# How a helical minibinder meets a nucleotidyltransferase

The starting design is a 65-residue minibinder that lays two helices against its target, a nucleotidyltransferase family protein from Pseudomonadota. Every structure and every effect on binding described here is computed rather than measured.

Target sequence: MVGSSDQLMAALRAVRSLGLSSWCIGAGVIRSLVWDSLHGFQEPSPVADIDVAYFDAGASLELDARLGNQLSSLLGGLDWEVTNQARVHEWLVNASGQAFPPLISLEDGLATWPEFATCVGVYLDAYDSLKVIAPYGLDDLFELRIRHNPRRVSVATFMDRVRSKRFDKRWPGVTICSP

Starting design: SRIEAFRRVKEYKKKQALENKDNPEKLKKIIKNFSLVYLIFAQSNPAYEELLEELEKEFYKEVLQ

Co-folded model of the target and the binder:
């Protein structure tokens, strides 16, 4: 079995090859890598989805799907989800049907994600160096905390995510903090 | 703290590496995984970079012959 580290590096190189100026792979893979390590797990947790976030106000809405298809051709067997953070306000609405304000950067997009530990992304620079984007820092990630980020996601949606993701089941050291 | 968290990671990875010293492919994967986790930990605070680097160097010394 290919380890999650090898798969993450291959995924990072595939996304870098797209030539985007502002991009990252989202927290799921980083969270799994760090939390497996903090639990002493030898076998990497399976990676179900690869979330690619980018920020390009000038890109068409159709680019997300085209980049997803291109990534699937470059590195198959992964469920690629590509999202232009610069245009999410054009289609994403809250529970009341109201639009959100436009995001101002890639980091601003990450700052809206459902849990503070999830507000993390990684990218690979031109020198093959891994870089982290973490608008709220990494303390919740390192300290195994799942805390609701109320910026965009309702308490109800957060609770649904906790139930479906099973964070504390997969990683027994994780604390689910009350919203 | 993050230093204490990284120290835990290092001890687990050292144990895993020593348990697999005779399996070069598994050992390589364990070392690569440790190096990647180190990079994530080192991104967070320049004040801890020296201590984290010392722990990283100690790991390589202990698991590479």
């Amino acid at each position: 079995m290919v380890g999650s580290s090898d798969q993450l590096m291959a995924a990072l190189r595939a996304v870098r090859s797209l030539g985007l100026s502002s991009w990252c792979i989202g927290a799921g893979v980083i969270r799994s890598l760090v939390w497996d390590s903090l639990h002493g797990f030898q076998e990497p947790s399976p990676v179900a989805d690869i979330d690619v976030a980018y920020f390009d106000a000038g890109a068409s809405l159709e680019l997300d799907a085209r980049l997803g298809n291109q990534l699937s051709s470059l590195l198959g067997g992964l469920d690629w989800e590509v999202t232009n953070q610069a245009r999410v306000h054009e289609w994403l609405v809250n529970a009341s049907g109201q639009a959100f304000p436009p995001l101002i950067s890639l980091e601003d997009g990450l700052a809206t994600w459902p849990e503070f530990a999830t507000c993390v992304g990684v990218y690979l620079d031109a020198y093959d160096s891994l870089k982290v984007i973490a608008p709220y820092g990494l303390d919740d990630l390192f300290e195994l905390r799942i805390r609701h980020n109320p910026r965009r996601v309702s308490v109800a949606t957060f609770m649904d995510r906790v139930r479906s993701k099973r964070f504390d089941k997969r990683w027994p050291g994780v604390t689910i903090c009350s919203p | 703290s993050r230093i204490e968290a990284f120290r835990r990671v290092k001890e687990y990875k050292k144990k895993q590496a020593l348990e697999n010293k005779d399996n070069p492919e598994k050992l390589k994967k364990i070392i690569k995984n440790f190096s990647l986790v180190y990079l994530i930990f080192a991104q967070s605070n320049p004040a801890y970079e020296e201590l984290l680097e010392e722990l990283e160097k100690e790991f390589y010394k202990e698991v590479l012959q």

On binder helix 1, Arg2 rests against target Phe142, while Arg8, Val9, Tyr12 and Gln16 follow the target from Ser37 into the loop around Gly40. On helix 2, Leu36, Val37, Ile40 and Phe41 cover a hydrophobic patch that includes target Leu33, Val34, Leu130 and Phe142. Polar contacts flank this patch: binder Lys32 pairs with target Asp6, and binder Asn33 and Gln43 make hydrogen bonds.

Each candidate is made from the parent, meaning the best design so far, and compared with it.

## Around target Ser5 and Phe142

Binder Leu36 lies against target Ser5, Leu33 and Leu130. What does Leu36 to Phe do?

Prediction: Computed binding is about the same, and Leu36 stays. The ring also reaches target Leu8 and Met9, but binder Asn33 loses its hydrogen bond to target Ser5. The gain and loss may cancel.

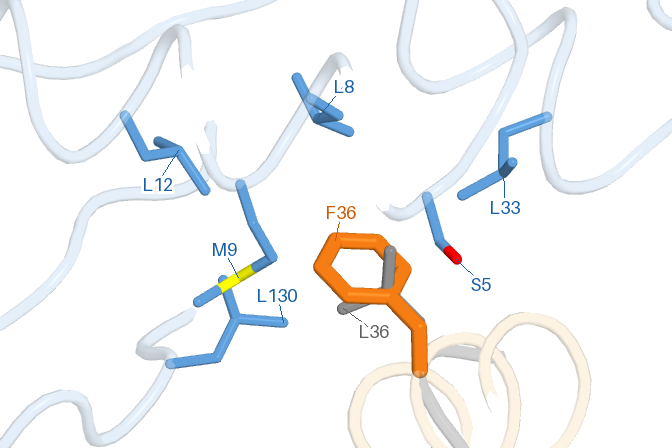
Binder Leu36 to Phe, with the old side chain gray, the new one orange, and target residues including Ser5, Leu8, Met9, Leu33 and Leu130 blue. Here and below, any dashes link polar atoms that lie close in one sampled model; the text follows the consensus of the predictions, so the two can differ.

Binder Asn33 hydrogen-bonds to target Ser5. How does Asn33 to Asp, similar in shape but negatively charged, fare?

Prediction: It scores below the parent and is set aside. The bond to Ser5 survives, so the contacts do not explain the drop. Partly shielding a charge from water may carry a cost.

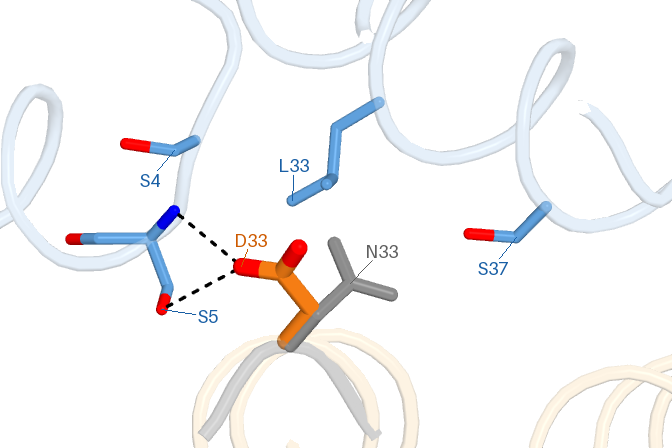
Binder Asn33 to Asp, with target Ser4, Ser5, Leu33 and Ser37.

Binder Arg2 touches target Phe142. What if Arg2 to Ala accompanies the same Asn33 to Asp beside target Ser5?

Prediction: Computed binding goes up, and both substitutions enter the parent. Ala2 touches target Asp139, and its backbone hydrogen-bonds to target Glu143. Asp33 bonds to both the side chain and backbone of target Ser5. Binder Ala5 and Val37 now meet target Phe142, while binder Ile40 shifts to target Val132. Since Asp33 alone scores lower, Ala2 appears to make the difference, perhaps by letting the helices settle differently.

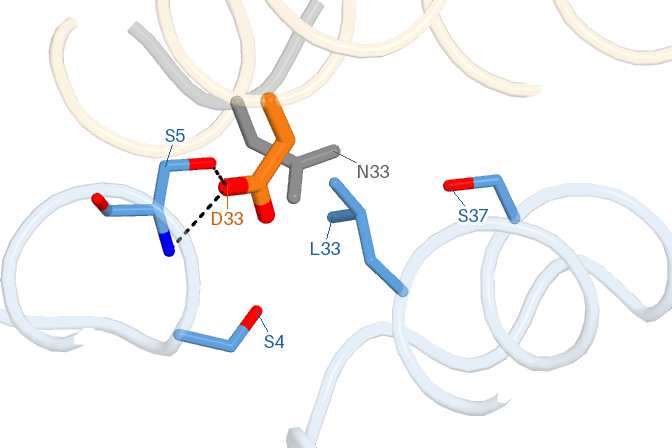
Binder Asn33 to Asp in the paired candidate, with target Ser4, Ser5, Leu33 and Ser37.

## The target's Gly40 loop and N-terminus

Binder Tyr12 sits against target Leu38, His39 and Gly40. What follows when Tyr12 to Phe removes its hydroxyl?

Prediction: The candidate scores level with the parent, which is kept. Phe12 loses His39 but still meets Leu38 and Gly40, suggesting that the hydroxyl contributes little.

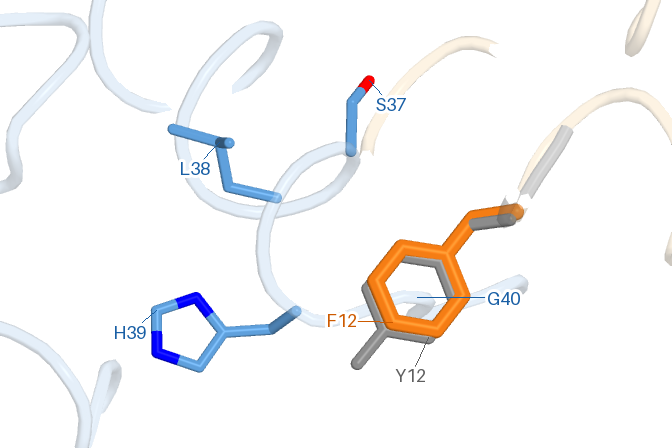
Binder Tyr12 to Phe, with target Ser37, Leu38, His39 and Gly40.

Binder Lys29 hydrogen-bonds to the backbone of target Val2 and touches Gly3. How does Lys29 to Phe compare?

Prediction: Computed binding hardly moves, so Lys29 remains. The ring lies along target Met1, Val2 and Gly3, and binder Glu19 and Asp33 gain hydrogen bonds to target Gln42 and Ser4, respectively. Chain ends are often mobile, which may make contacts there worth little.

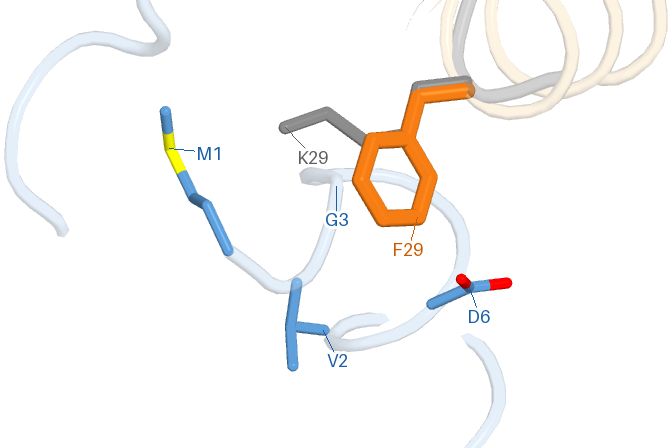
Binder Lys29 to Phe, with target Met1, Val2, Gly3 and Asp6.

Binder Gln16 hydrogen-bonds to the backbone of target Gly40 and leans on Gln42. What would you expect from Gln16 to Arg?

Prediction: The substitution is predicted to impair binding and is dropped. Arg16 keeps those contacts, and binder Lys13 and Lys26 even gain polar links to target Ser37 and Glu43. The contacts leave this decline unexplained.

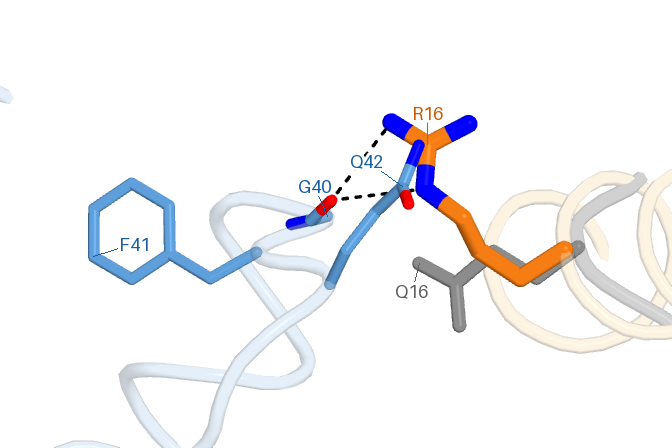
Binder Gln16 to Arg, with target Gly40, Phe41 and Gln42.

## Along the target's Val132 strand

Binder Gln43 hydrogen-bonds to the backbone of target Leu130 and Val132 and lies against Lys131. What does Gln43 to Asp change?

Prediction: The result is roughly a tie, and Gln43 stays. Asp43 keeps the bond to Val132 but loses that to Leu130. Attraction to the positive Lys131 might compensate, although no salt bridge appears.

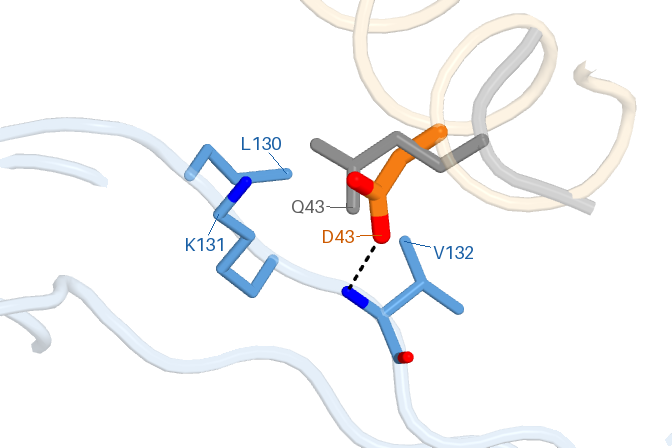
Binder Gln43 to Asp, with target Leu130, Lys131 and Val132.

Next door, binder Ser44 touches target Leu138. Where does Ser44 to Glu land?

Prediction: It scores above the parent and is carried forward. Glu44 keeps Leu138 and also reaches target Val132 and Ala134. With no salt bridge in sight, the benefit plausibly comes from a longer side chain covering more surface.

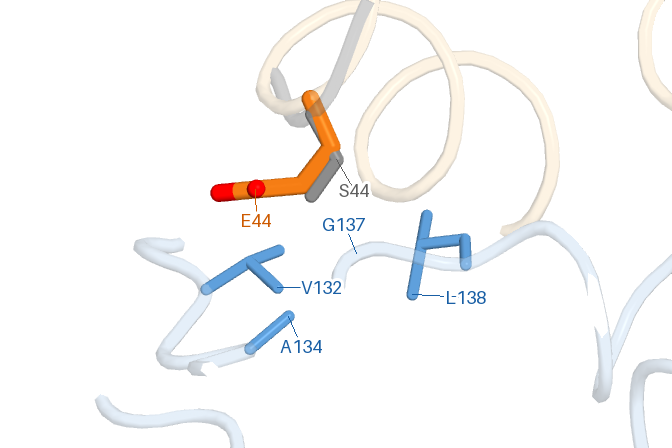
Binder Ser44 to Glu, with target Val132, Ala134, Gly137 and Leu138.

## The contact faces of both binder helices

Binder Asp33 bonds to target Ser5 and touches Leu33, while binder Leu36 nestles among target Ser5, Leu8, Leu33 and Leu130. What happens with Asp33 to Tyr plus Leu36 to Trp?

Prediction: Computed binding goes down steeply, and the parent stands. The binder can no longer be placed reliably, so its new contacts are unknown. Two large rings a helical turn apart may crowd a site that tolerates Phe36, but neither can be blamed alone.

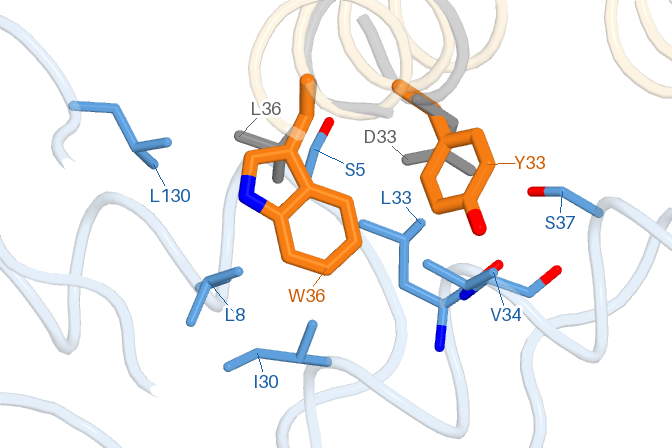
Binder Leu36 to Trp and Asp33 to Tyr, laid onto the parent's pose, with target residues including Ser5, Leu8, Leu33 and Leu130.

Binder Lys26 forms a salt bridge with target Glu43, and binder Phe41 meets target Phe142. How do Lys26 to Ser and Phe41 to Tyr fare together?

Prediction: The pair scores far below the parent and is discarded. Ser26 finds no lasting partner, while Tyr41 still meets Phe142. The cost could lie in the missing salt bridge, a hydroxyl in hydrophobic surroundings, or both.

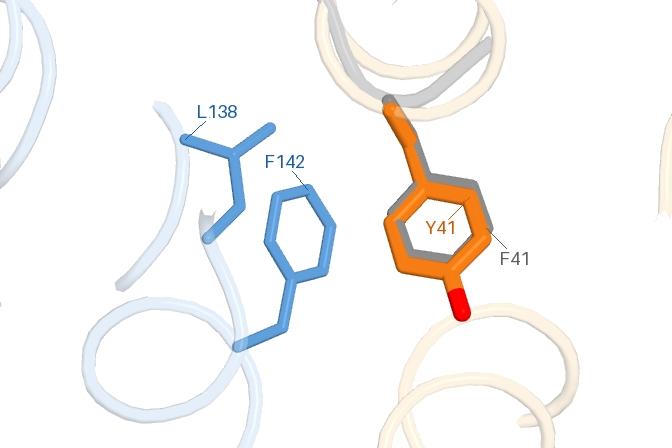
Binder Phe41 to Tyr, with target Leu138 and Phe142.

Binder Ala5 rests on target Phe142, and binder Arg8 now only grazes target Leu38 and Leu144. What comes of Ala5 to Gly with Arg8 to Tyr?

Prediction: They are predicted to diminish binding greatly, and neither is kept. Gly5 makes only faint contact with Leu38 and Phe142, and Tyr8 just brushes Leu38. Glycine removes a methyl group and tends to loosen helices, a plausible cause, though Tyr8 may contribute.

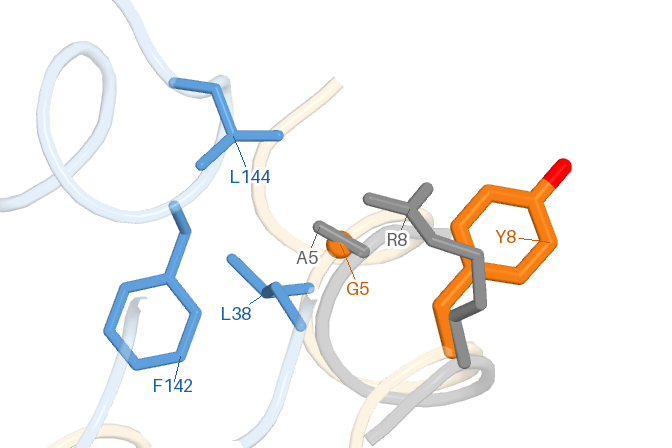
Binder Ala5 to Gly and Arg8 to Tyr, with target Leu38, Phe142 and Leu144.

Take that same lightly engaged binder Arg8, along with binder Tyr12 on target Leu38, His39 and Gly40. What about Arg8 to Lys with Tyr12 to Asp?

Prediction: This candidate comes out far behind, with no dependable placement on the target, and the parent is unchanged. A carboxylate may be poorly suited to lie by Leu38 and the loop backbone, but its effect cannot be separated from that of Lys8.

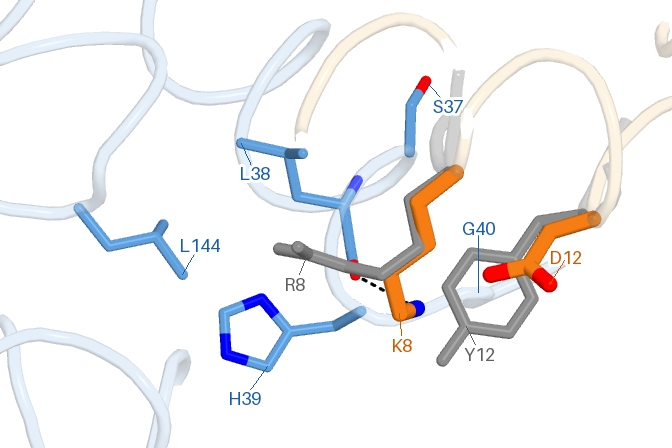
Binder Tyr12 to Asp and Arg8 to Lys, with target Ser37, Leu38, His39, Gly40 and Leu144.

Binder Tyr12 still covers target Leu38 through Gly40, and binder Val37 touches target Leu33 and Phe142. How does Tyr12 to Thr with Val37 to Ile turn out?

Prediction: The pair is predicted to boost binding, and this candidate becomes the parent. Thr12 only skims target Ser37 and Gly40, whereas Ile37 adds target Val34 to its neighbors. Binder Arg8 settles against target Leu38, and binder Lys13 hydrogen-bonds to target Ser37. Isoleucine may fill the hydrophobic patch more fully while threonine makes room for helix 1, though neither is tested alone.

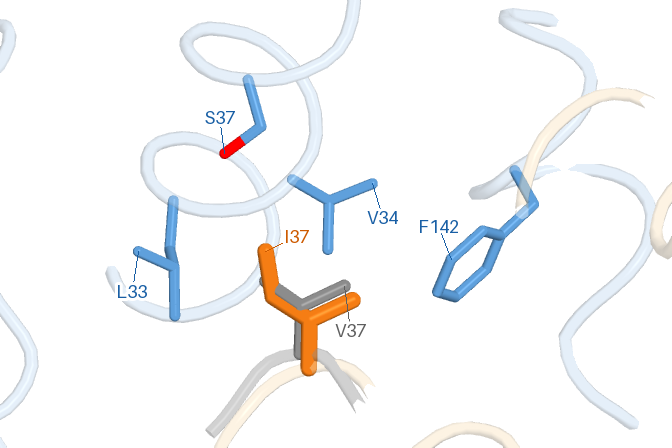
Binder Val37 to Ile, with target Leu33, Val34, Ser37 and Phe142.

## The hydrophobic patch and its polar rim

Binder Phe41 contacts target Phe142, and binder Glu44 spans target Val132, Ala134 and Leu138. What is the effect of Phe41 to Val with Glu44 to His?

Prediction: Computed binding goes down, so both are left out. Val41 still touches Phe142, but His44 trades target Val132 for Gly137, and binder Arg8 leaves target Leu38. Thinner hydrophobic coverage from either substitution could be responsible.

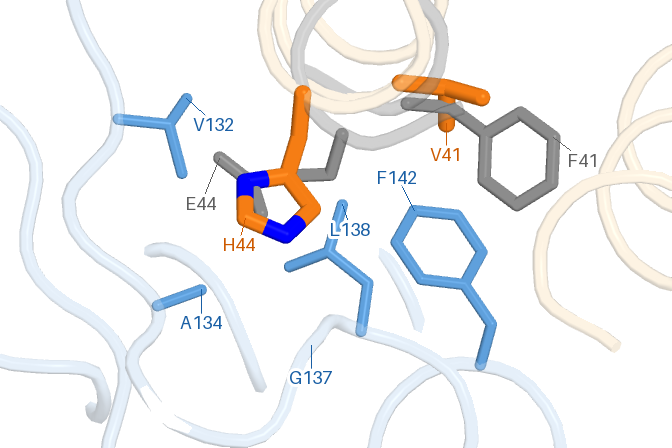
Binder Glu44 to His and Phe41 to Val, with target Val132, Ala134, Gly137, Leu138 and Phe142.

With binder Asp33 bonded to target Ser5 and binder Glu44 on target Val132, Ala134 and Leu138, what do Asp33 to Lys and Glu44 to Leu bring?

Prediction: The candidate scores far below the parent and is not adopted. Leu44 has the same neighbors as glutamate, while Lys33 touches target Leu33 but gives up the bonds to Ser5. Binder Ile40 also loses target Ile30. These losses may matter, as may the combined shift toward positive charge.

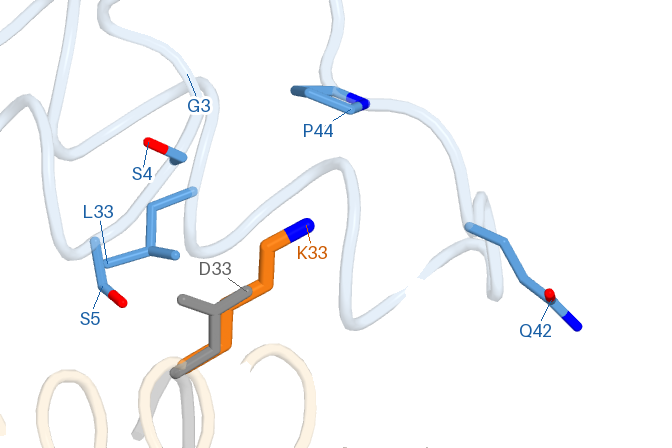
Binder Asp33 to Lys, with target residues including Ser4, Ser5 and Leu33.

Binder Ala5 sits on target Phe142, and binder Gln43 bonds to the backbone of target Leu130 and Val132. How do Ala5 to Thr and Gln43 to Arg compare with the parent?

Prediction: They are predicted to impair binding severely, and the parent holds. Thr5 adds contact with target Leu38 and a hydrogen bond to the Phe142 backbone. Arg43 loses the bond to Val132 and brings positive charge close to target Lys131. Repulsion would fit the tolerance for Asp43, though crowding by Thr5 is also possible.

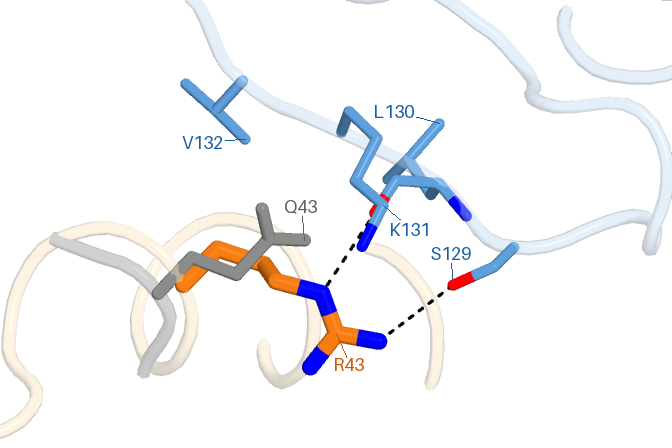
Binder Gln43 to Arg, with target Ser129, Leu130, Lys131 and Val132.

Binder Glu19 hydrogen-bonds to target Gln42. What does Glu19 to Ile do?

Prediction: Computed binding is essentially unchanged, and Glu19 stays. Ile19 scarcely reaches Gln42, while binder Leu36 and Ile40 pick up target Leu8 and Val122. A hydrogen bond at the rim may be worth little because water can replace it.

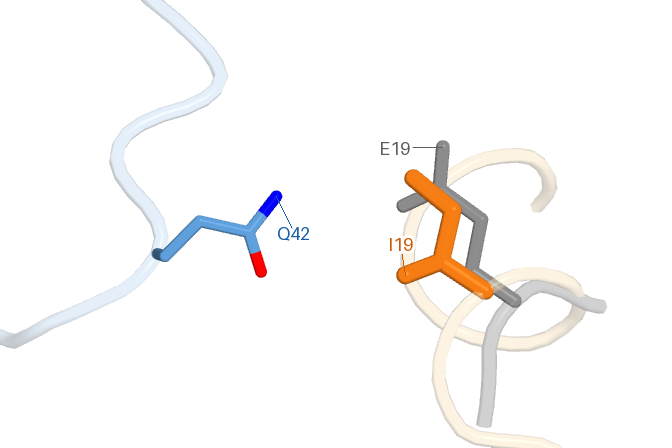
Binder Glu19 to Ile, with target Gln42.

## The whole interface

The best design carries Arg2 to Ala, Tyr12 to Thr, Asn33 to Asp, Val37 to Ile and Ser44 to Glu. It comes out far ahead of the start in the prediction, with a confidently modelled interface.

Final design: SAIEAFRRVKETKKKQALENKDNPEKLKKIIKDFSLIYLIFAQENPAYEELLEELEKEFYKEVLQ

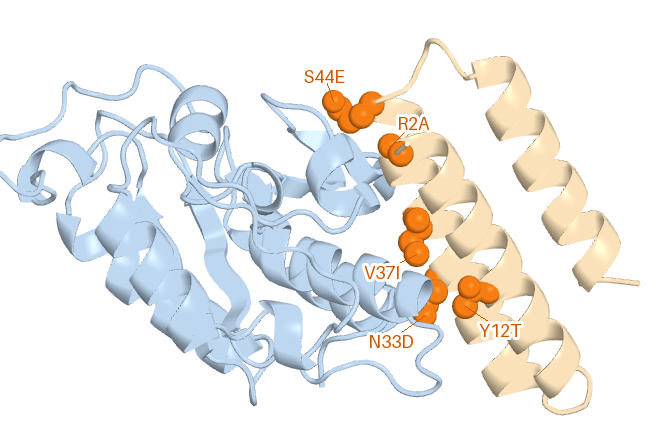
The final complex, with the target pale blue, the binder pale orange, and side chains that differ from the start as orange spheres.

So what does this target want? The predictions favor a hydrophobic face on helix 2, with binder Leu36, Ile37, Ile40 and Phe41 covering target Ile30, Leu33, Val34, Leu130, Val132 and Phe142. Beside it, they favor the reach of glutamate over serine at binder position 44, and Gln or Asp at 43 to bond with the target's strand. On helix 1, they favor alanine at positions 2 and 5 near target Phe142, while position 12 can do without a ring, at least alongside Ile37.

At the rim, the best design pairs binder Lys26 and Lys32 with target Glu43 and Asp6, and binder Gln16 with the target's loop backbone. Binder Asp33 bonds to target Ser5, but comes out ahead only in company with Ala2.

The predictions disfavor arginine at binder positions 2 and 16. The other cautions come from paired substitutions and are less certain: avoid large rings at both 33 and 36, positive charge at 33 or 43, Gly or Thr at 5, Asp at 12, and giving up Lys26 or Phe41.